Q: The target is a DUF2750 domain-containing protein from Pseudoalteromonas, possibly one domain of it: MNDLELESEVVNFVTVVKQSEQVWALGAEDGGFVIVESNQFEESDVLLLWADESAALEQCKDEWEEFKPIAIDLDSLLDEWVEDLRDDNALIGINWNNDNVCVEIEPVSLARALAD

The starting design is a 77-residue minibinder: SRRRNQPARYMGLPENVKEVKEKLKKDLKKLGVDEKTSEEVIELLKEVRKEYRKKRRPLSYEKLKEYAVLIYKKLQQ

A model of the two together, with the target as the first chain:
């Protein structure tokens, strides 16, 4: 992922989320949320988030058809989720797509951008 | 390089964690626990929640409340 593409996609995500005041994750029936393995750090979890419900829903197919988009309030993300993800050394993955790639970002870095 | 076929799941974090915290504060108040102590109990619950995330186990509200009561009792000793 080149630096220009990363900045652009993160900026768009932040812009949408600041306005909507929510993000979207993929929820499972067992109460868990979909993660993937980090492309940058072996064995690091990446929690997948989308700015738009439709983008998250597009991924609920094939092996992932059992999952559903779940809205998470921005307040909950910033005040609770970021701290827990940081404690777990997990990353946030923005906008996982049909090519099975996302933009990985540290939870604190995303929180700074969203609080700005 | 990333696989899609068998996604793992991040556990122990409810989508509405702030609402769960507020519900727990309300339930502790019904049990006679003051607000300052309830906040201390909730802070100490972070370790329980982390254990459930590490083990990838779901943590129900009823179980969370059970832990909260146990922590409260310990603080009273």
């Amino acid at each position: 992922m080149n630096d220009l593409e990363l900045e652009s996609e993160v900026v768009n995500f932040v812009t949408v989320v600041k306005q909507s005041e929510q993000v979207w994750a993929l929820g499972a029936e067992d109460g868990g949320f979909v993660i993937v393995e980090s492309n940058q750090f072996e064995e690091s979890d990446v929690l997948l988030l989308w700015a738009d419900e439709s983008a998250a829903l597009e991924q609920c197919k094939d092996e992932w058809e059992e999952f559903k988009p779940i809205a998470i309030d921005l307040d909950s993300l910033l005040d609770e989720w970021v701290e827990d993800l940081r404690d777990d050394n997990a990353l946030i993955g923005i906008n996982w797509n049909n090519d099975n790639v996302c933009v990985e970002i540290e939870p604190v870095s995303l929180a700074r951008a969203l609080a700005d | 390089s990333r696989r899609r076929n068998q996604p793992a799941r991040y556990m122990g974090l409810p989508e509405n964690v702030k609402e769960v915290k507020e519900k727990l504060k309300k339930d502790l108040k019904k049990l006679g626990v003051d607000e300052k102590t309830s906040e201390e109990v909730i802070e100490l619950l972070k370790e329980v929640r982390k254990e459930y995330r590490k083990k990838r186990r779901p943590l129900s509200y009823e179980k969370l409340k059970e832990y909260a009561v146990l922590i409260y009792k310990k603080l009273q000793q």

What is the site like?

A: It is acidic, with hydrophobic patches. A short binder strand pairs with target Phe33 and Ile35, neighboring loops meet target Trp64 and Trp81, and two binder helices face carboxylates including target Glu80, Asp84 and Asp88. All structures and outcomes here are predictions, untested by experiment.

Q: Call the best design so far the parent. What about a binder mutant with lysine in place of Arg4, glycine in place of Glu15 and alanine in place of Arg49?

A: Arg4 makes a backbone hydrogen bond to target Trp64, Glu15 rests against target Ile70, and Arg49 forms a salt bridge with target Asp84. The mutant ranks far worse and cannot be placed reliably. Losing the bridge may contribute, but the edits are not separated.

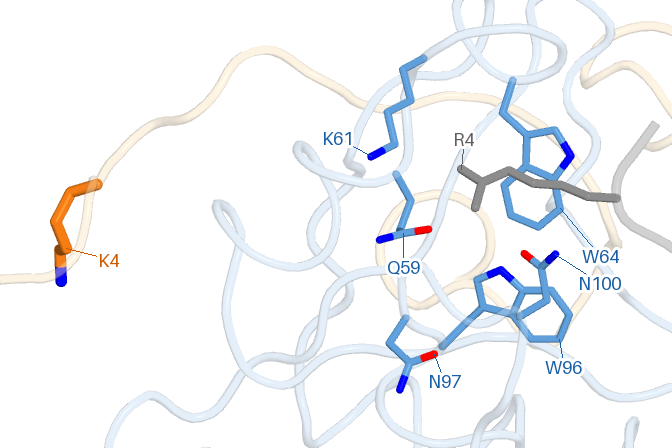
Lysine (orange) in place of Arg4 (gray), overlaid on the parent's pose, with target residues including Trp64 and Asn97 in blue. In every panel, a dashed line is a polar contact in that particular model; the description keeps to bonds found in a majority of the models.

Q: And histidine in place of Arg53?

A: Arg53 bridges to target Asp84 and Asp88. This mutant ranks far lower, with no dependable pose. Histidine, shorter and mostly neutral, probably cannot hold both carboxylates.

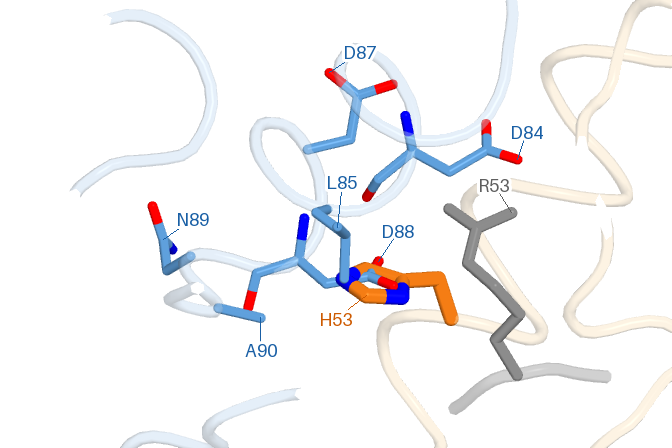
Histidine in place of Arg53, overlaid on the parent's pose near target Asp84 and Asp88.

Q: What about glutamine in place of Arg53?

A: The same two salt bridges are at stake. The edit is computed to be highly unfavorable, and the placement is again uncertain. Polarity without positive charge seems insufficient here.

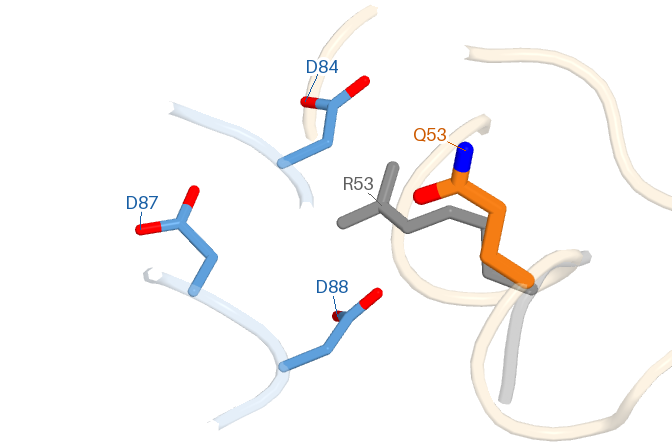
Glutamine in place of Arg53, overlaid on the parent's pose near target Asp84, Asp87 and Asp88.

Q: How does tyrosine in place of Pro7 fare?

A: Pro7 lies against target Trp64 and Phe67. The mutant ranks about the same, so the parent stays. Tyrosine meets target Ile35 and Asp45 instead, perhaps an even trade.

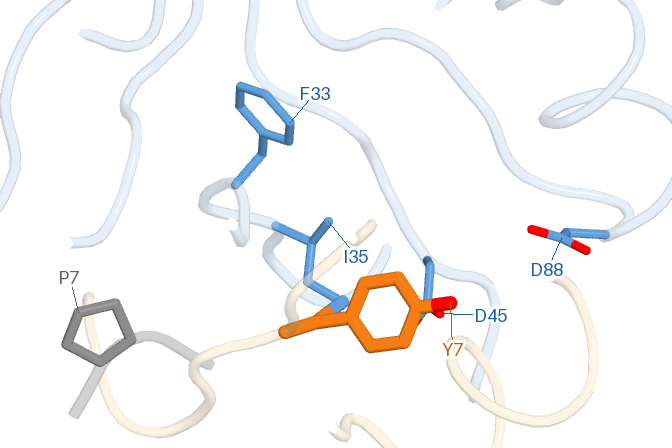
Tyrosine in place of Pro7 near target Ile35 and Asp45, with the parent overlaid on the new pose.

Q: Take tyrosine in place of Met11 and methionine in place of Leu13.

A: Met11 touches target Asp30 and Gly32, and Leu13 touches target Trp81 and Asp84. This mutant ranks far better and becomes the parent. Those contacts persist, while Tyr11 adds a hydrogen bond to target Asp30 and covers target Gly31. A flat ring plausibly suits this glycine-rich surface, though either edit could drive the gain.

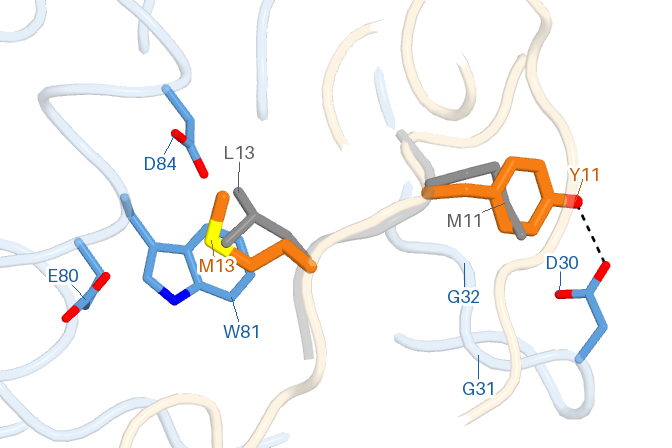
Tyrosine in place of Met11 and methionine in place of Leu13, near target Asp30, Gly31 and Trp81.

Q: What does lysine in place of Gln6 do?

A: Gln6 only grazes target Glu66. The mutant is inferior by the score. Lysine gains a salt bridge to that glutamate, but binder Tyr10 loses its packing against target Phe33, which may offset it.

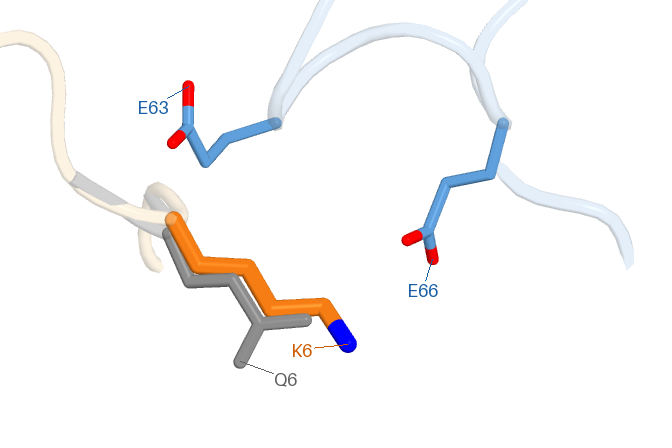
Lysine in place of Gln6, near target Glu63 and Glu66.

Q: And tryptophan in place of Pro14?

A: Pro14 hardly reaches target Trp81. The mutant is expected to be a much stronger binder and is carried forward. Trp14 makes a backbone hydrogen bond to target Trp81, and binder Tyr10 gains a hydrogen bond to target Asp45. Proline lacks a backbone NH, so removing it may matter as much as adding the indole.

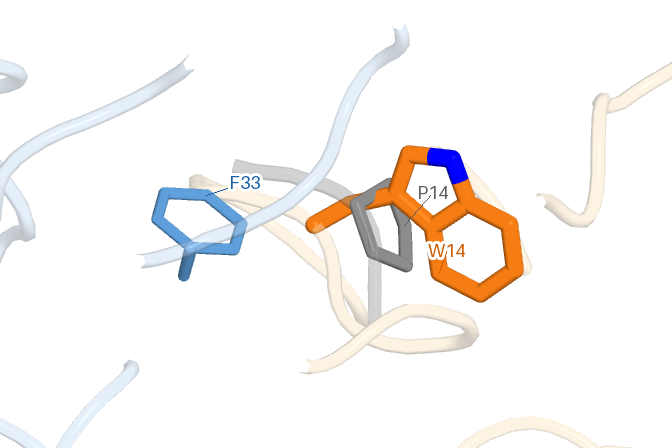
Tryptophan in place of Pro14, near target Phe33.

Q: What about leucine in place of Met13, proline in place of Trp14 and lysine in place of Glu15?

A: Met13 now nestles among target Phe33, Trp81 and Leu85, Trp14 bonds to target Trp81, and Glu15 touches target Ile70. The combination ranks far lower. Lys15 keeps its partner, but Leu13 contacts target Trp81 and Asp84, and Pro14 loses the backbone bond, a likely part of the cost.

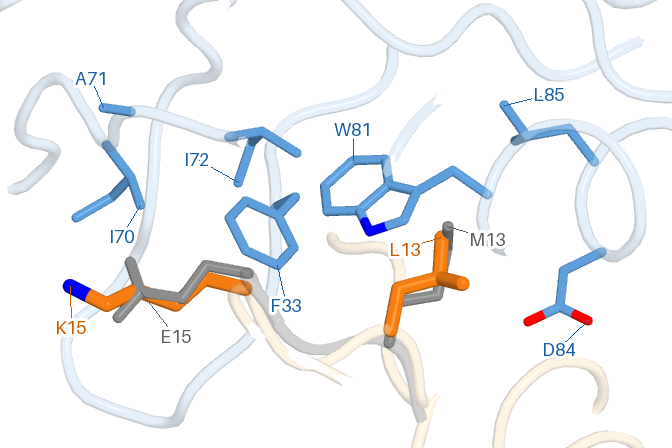
Leucine in place of Met13 and lysine in place of Glu15, near target Ile70 and Trp81.

Q: And arginine in place of Pro7, proline in place of Trp14 and glutamate in place of Lys36?

A: Pro7 contacts target Val34, Trp64 and Phe67, Trp14 has its backbone bond, and Lys36 has no lasting partner. The result is far inferior by the score. Neither Arg7 nor Glu36 engages the target, and the backbone bond disappears again, casting suspicion on Pro14 without isolating it.

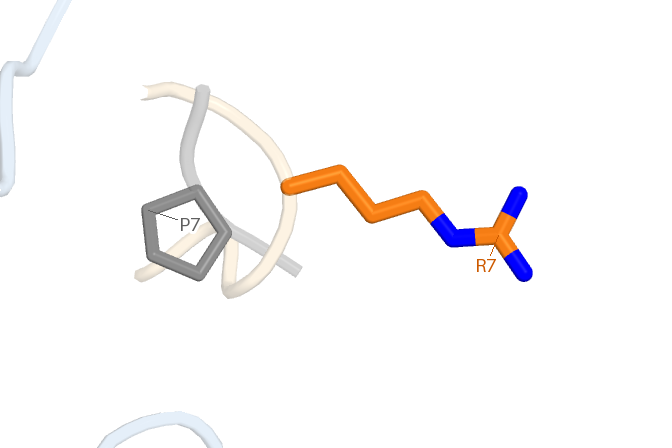
Arginine in place of Pro7, with the parent overlaid on the new pose.

Q: How does lysine in place of Gln6 fare on this parent?

A: Gln6 skims target Glu63, Glu66 and Phe67. The ranking is essentially unchanged, and the edit is not kept. Lysine merely brushes target Glu63; on both parents, extra charge here seems to offer no benefit.

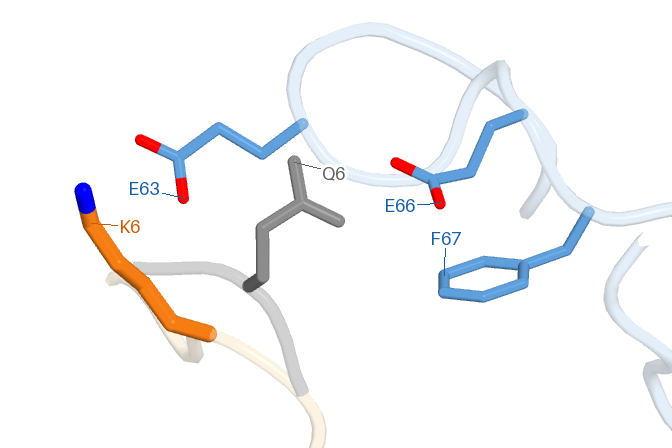
Lysine in place of Gln6, near target Glu63, Glu66 and Phe67.

Q: What about histidine in place of Arg3?

A: Arg3 has only glancing contact with target Glu63. The mutant ranks level with the parent, which stays. Histidine hydrogen-bonds to that glutamate, but such a bond may gain little over bonding to water.

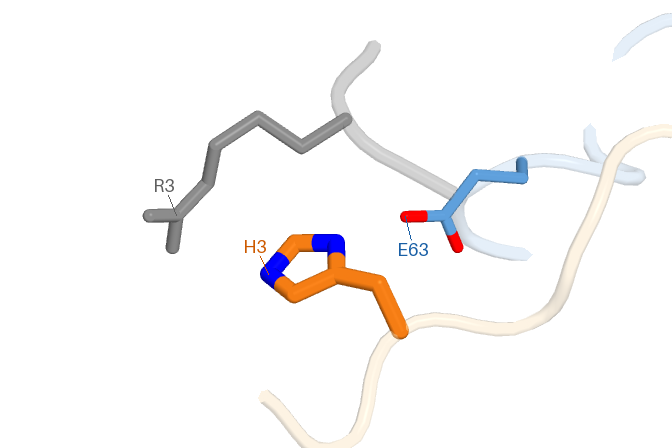
Histidine in place of Arg3 near target Glu63, with the parent overlaid on the new pose.

Q: And histidine in place of Arg4?

A: In this parent, Arg4 also just grazes target Glu63. The edit is computed to be neutral and is left behind. Histidine leans on target Asn100, apparently adding little.

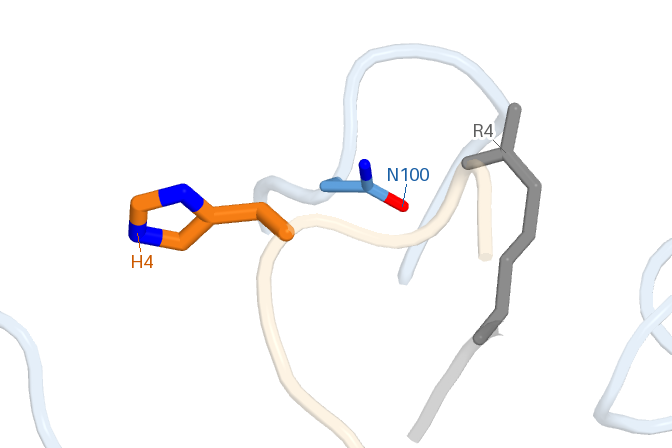
Histidine in place of Arg4 near target Asn100, with the parent overlaid on the new pose.

Q: Consider glycine in place of Tyr10, asparagine in place of Lys18 and glycine in place of Arg49.

A: Tyr10 pairs backbones with target Phe33 and contacts target Ile35, Asp45, Leu85 and Asp88. Lys18 brushes target Glu80, and Arg49 bridges to target Asp84. This is expected to be a much weaker binder, with no trustworthy pose. The glycines remove two interface side chains and may also loosen the strand and helix.

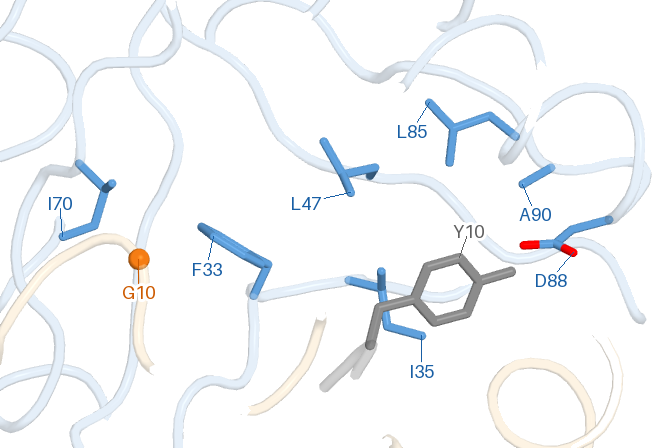
Glycine in place of Tyr10, overlaid on the parent's pose near target Phe33, Ile35 and Leu85.

Q: What does histidine in place of Lys46 do?

A: Lys46 forms a salt bridge with target Glu83. The mutant ranks about equally, so the parent remains. His46 hydrogen-bonds to target Asp87 and binder Lys50 bridges to it too, probably compensating.

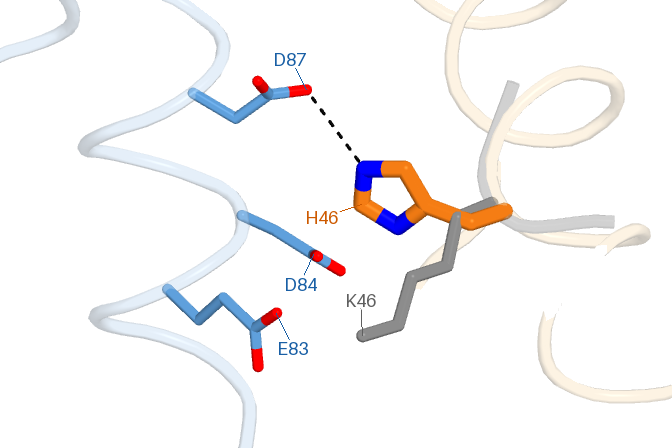
Histidine in place of Lys46, near target Glu83, Asp84 and Asp87.

Q: And phenylalanine in place of Ala8 with tyrosine in place of Arg53?

A: Ala8 pairs backbones with target Ile35, while Arg53 holds target Asp84 and Asp88. The mutant ranks far worse. Phe8 keeps the pairing and reaches target Glu37; Tyr53 hydrogen-bonds to target Asp45 but forms no salt bridges. Given the single edits at Arg53, that loss is the likelier cause.

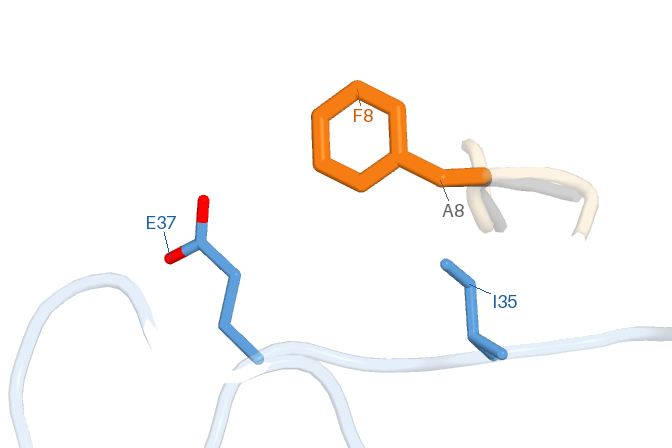
Phenylalanine in place of Ala8, near target Ile35 and Glu37.

Q: What about glycine in place of Glu15, proline in place of Val17 and glutamate in place of Arg57?

A: Glu15 touches target Ile70, Val17 touches target Glu80, and Arg57 has no stable contact. The mutant ranks higher and becomes the parent. Pro17 rests against target Ser76 and Glu80, Gly15 lightly skims the surface, and Glu57 stays unengaged. Removing a carboxylate near an acidic target may help, as may proline's packing, but no edit earns sole credit.

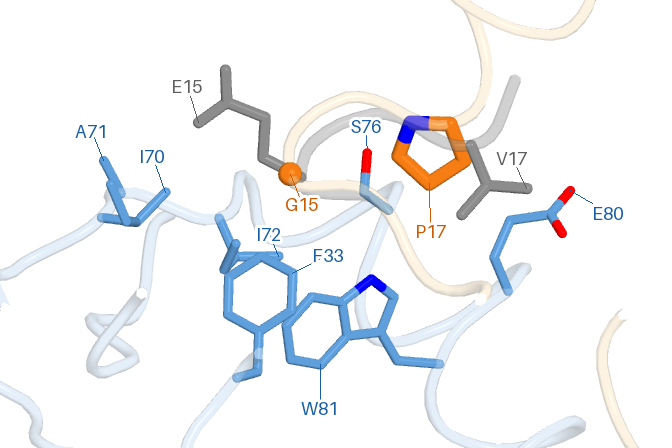
Glycine in place of Glu15 and proline in place of Val17, near target Ile70, Ser76 and Glu80.

Q: Take phenylalanine in place of Arg4, arginine in place of Lys21 and asparagine in place of Lys46.

A: Arg4 now hydrogen-bonds to target Gln59, Trp64, Asn97 and Asn100. Lys21 and Lys46 bridge to target Glu80 and Glu83, respectively. The set is computed to be unfavorable. Arg21 keeps its bridge, Asn46 disengages, and Phe4 lies against target Trp64 and Trp96, which seemingly fails to repay the lost polar contacts.

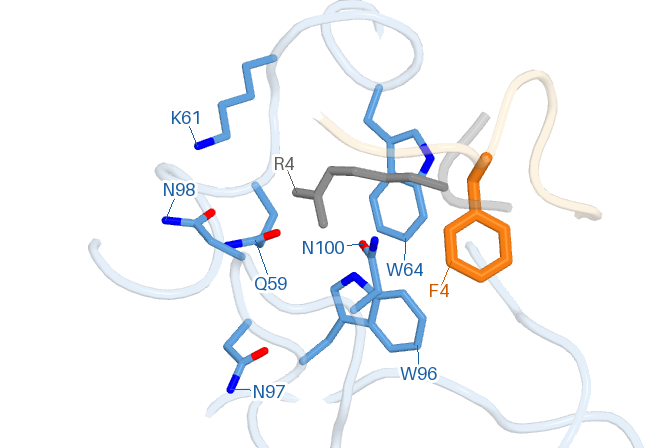
Phenylalanine in place of Arg4, near target Trp64, Trp96 and Asn100.

Q: And histidine in place of Arg4, glutamate in place of Pro7 and tyrosine in place of Arg53?

A: Arg4 has that hydrogen-bond network, Pro7 sits against target Trp64 and Phe67, and Arg53 holds its two target aspartates. The mutant ranks far lower. The binder shifts, His4 and Glu7 find no steady partners, and Tyr53 trades the bridges for a hydrogen bond to target Asp45. Each loss could contribute.

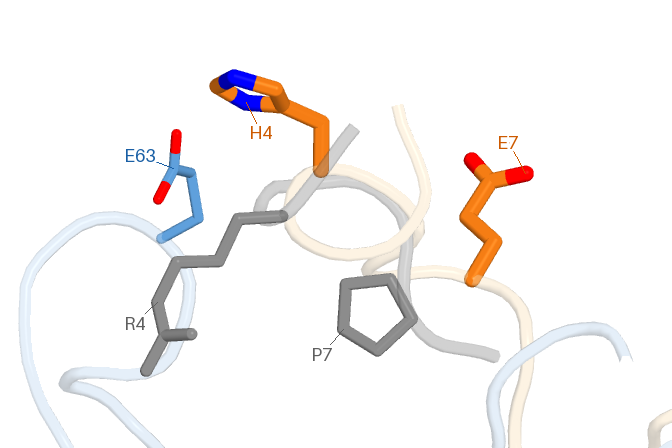
Histidine in place of Arg4 and glutamate in place of Pro7 near target Glu63, with the parent overlaid on the new pose.

Q: Which design is best overall?

A: The current parent, which ranks far better than the start and has a confidently predicted interface: SRRRNQPARYYGMWGNPKEVKEKLKKDLKKLGVDEKTSEEVIELLKEVRKEYRKKREPLSYEKLKEYAVLIYKKLQQ

It carries Tyr11, Met13, Trp14, Gly15, Pro17 and Glu57.

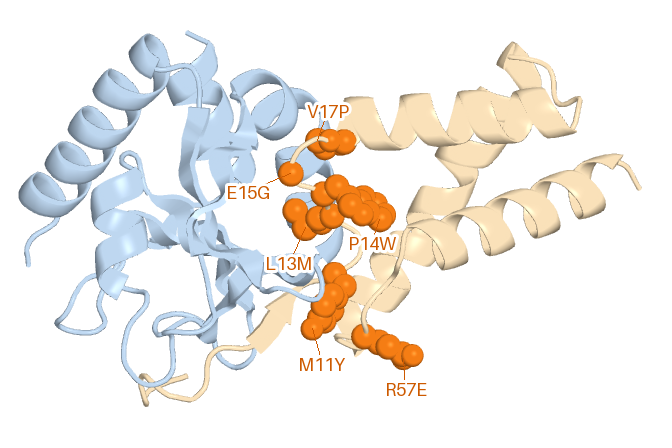
The final complex, with the target pale blue, the binder pale orange and side chains that differ from the start as orange spheres.

Q: What does this target want from a binder?

A: The predictions favor a binder strand paired through Ala8 and Tyr10, followed by a loop offering an aromatic hydrogen-bonder at 11, a flexible hydrophobic side chain at 13 and tryptophan at 14. Only Trp14 shows its benefit as a single edit; Tyr11 and Met13 are supported as a pair, and Gly15, Pro17 and Glu57 as a group.

They also favor positive charge facing the target's acidic helix, most clearly binder Arg53 against target Asp84 and Asp88. Binder Arg9, Lys21, Arg49 and Arg56 supply further salt bridges, though none is edited alone. Binder positions 3, 4 and 46 each tolerate histidine on an earlier parent. The predictions argue against neutral residues at 53, proline at 14 and combinations that strip Tyr10 or Arg49, and they give no reward for lysine at 6.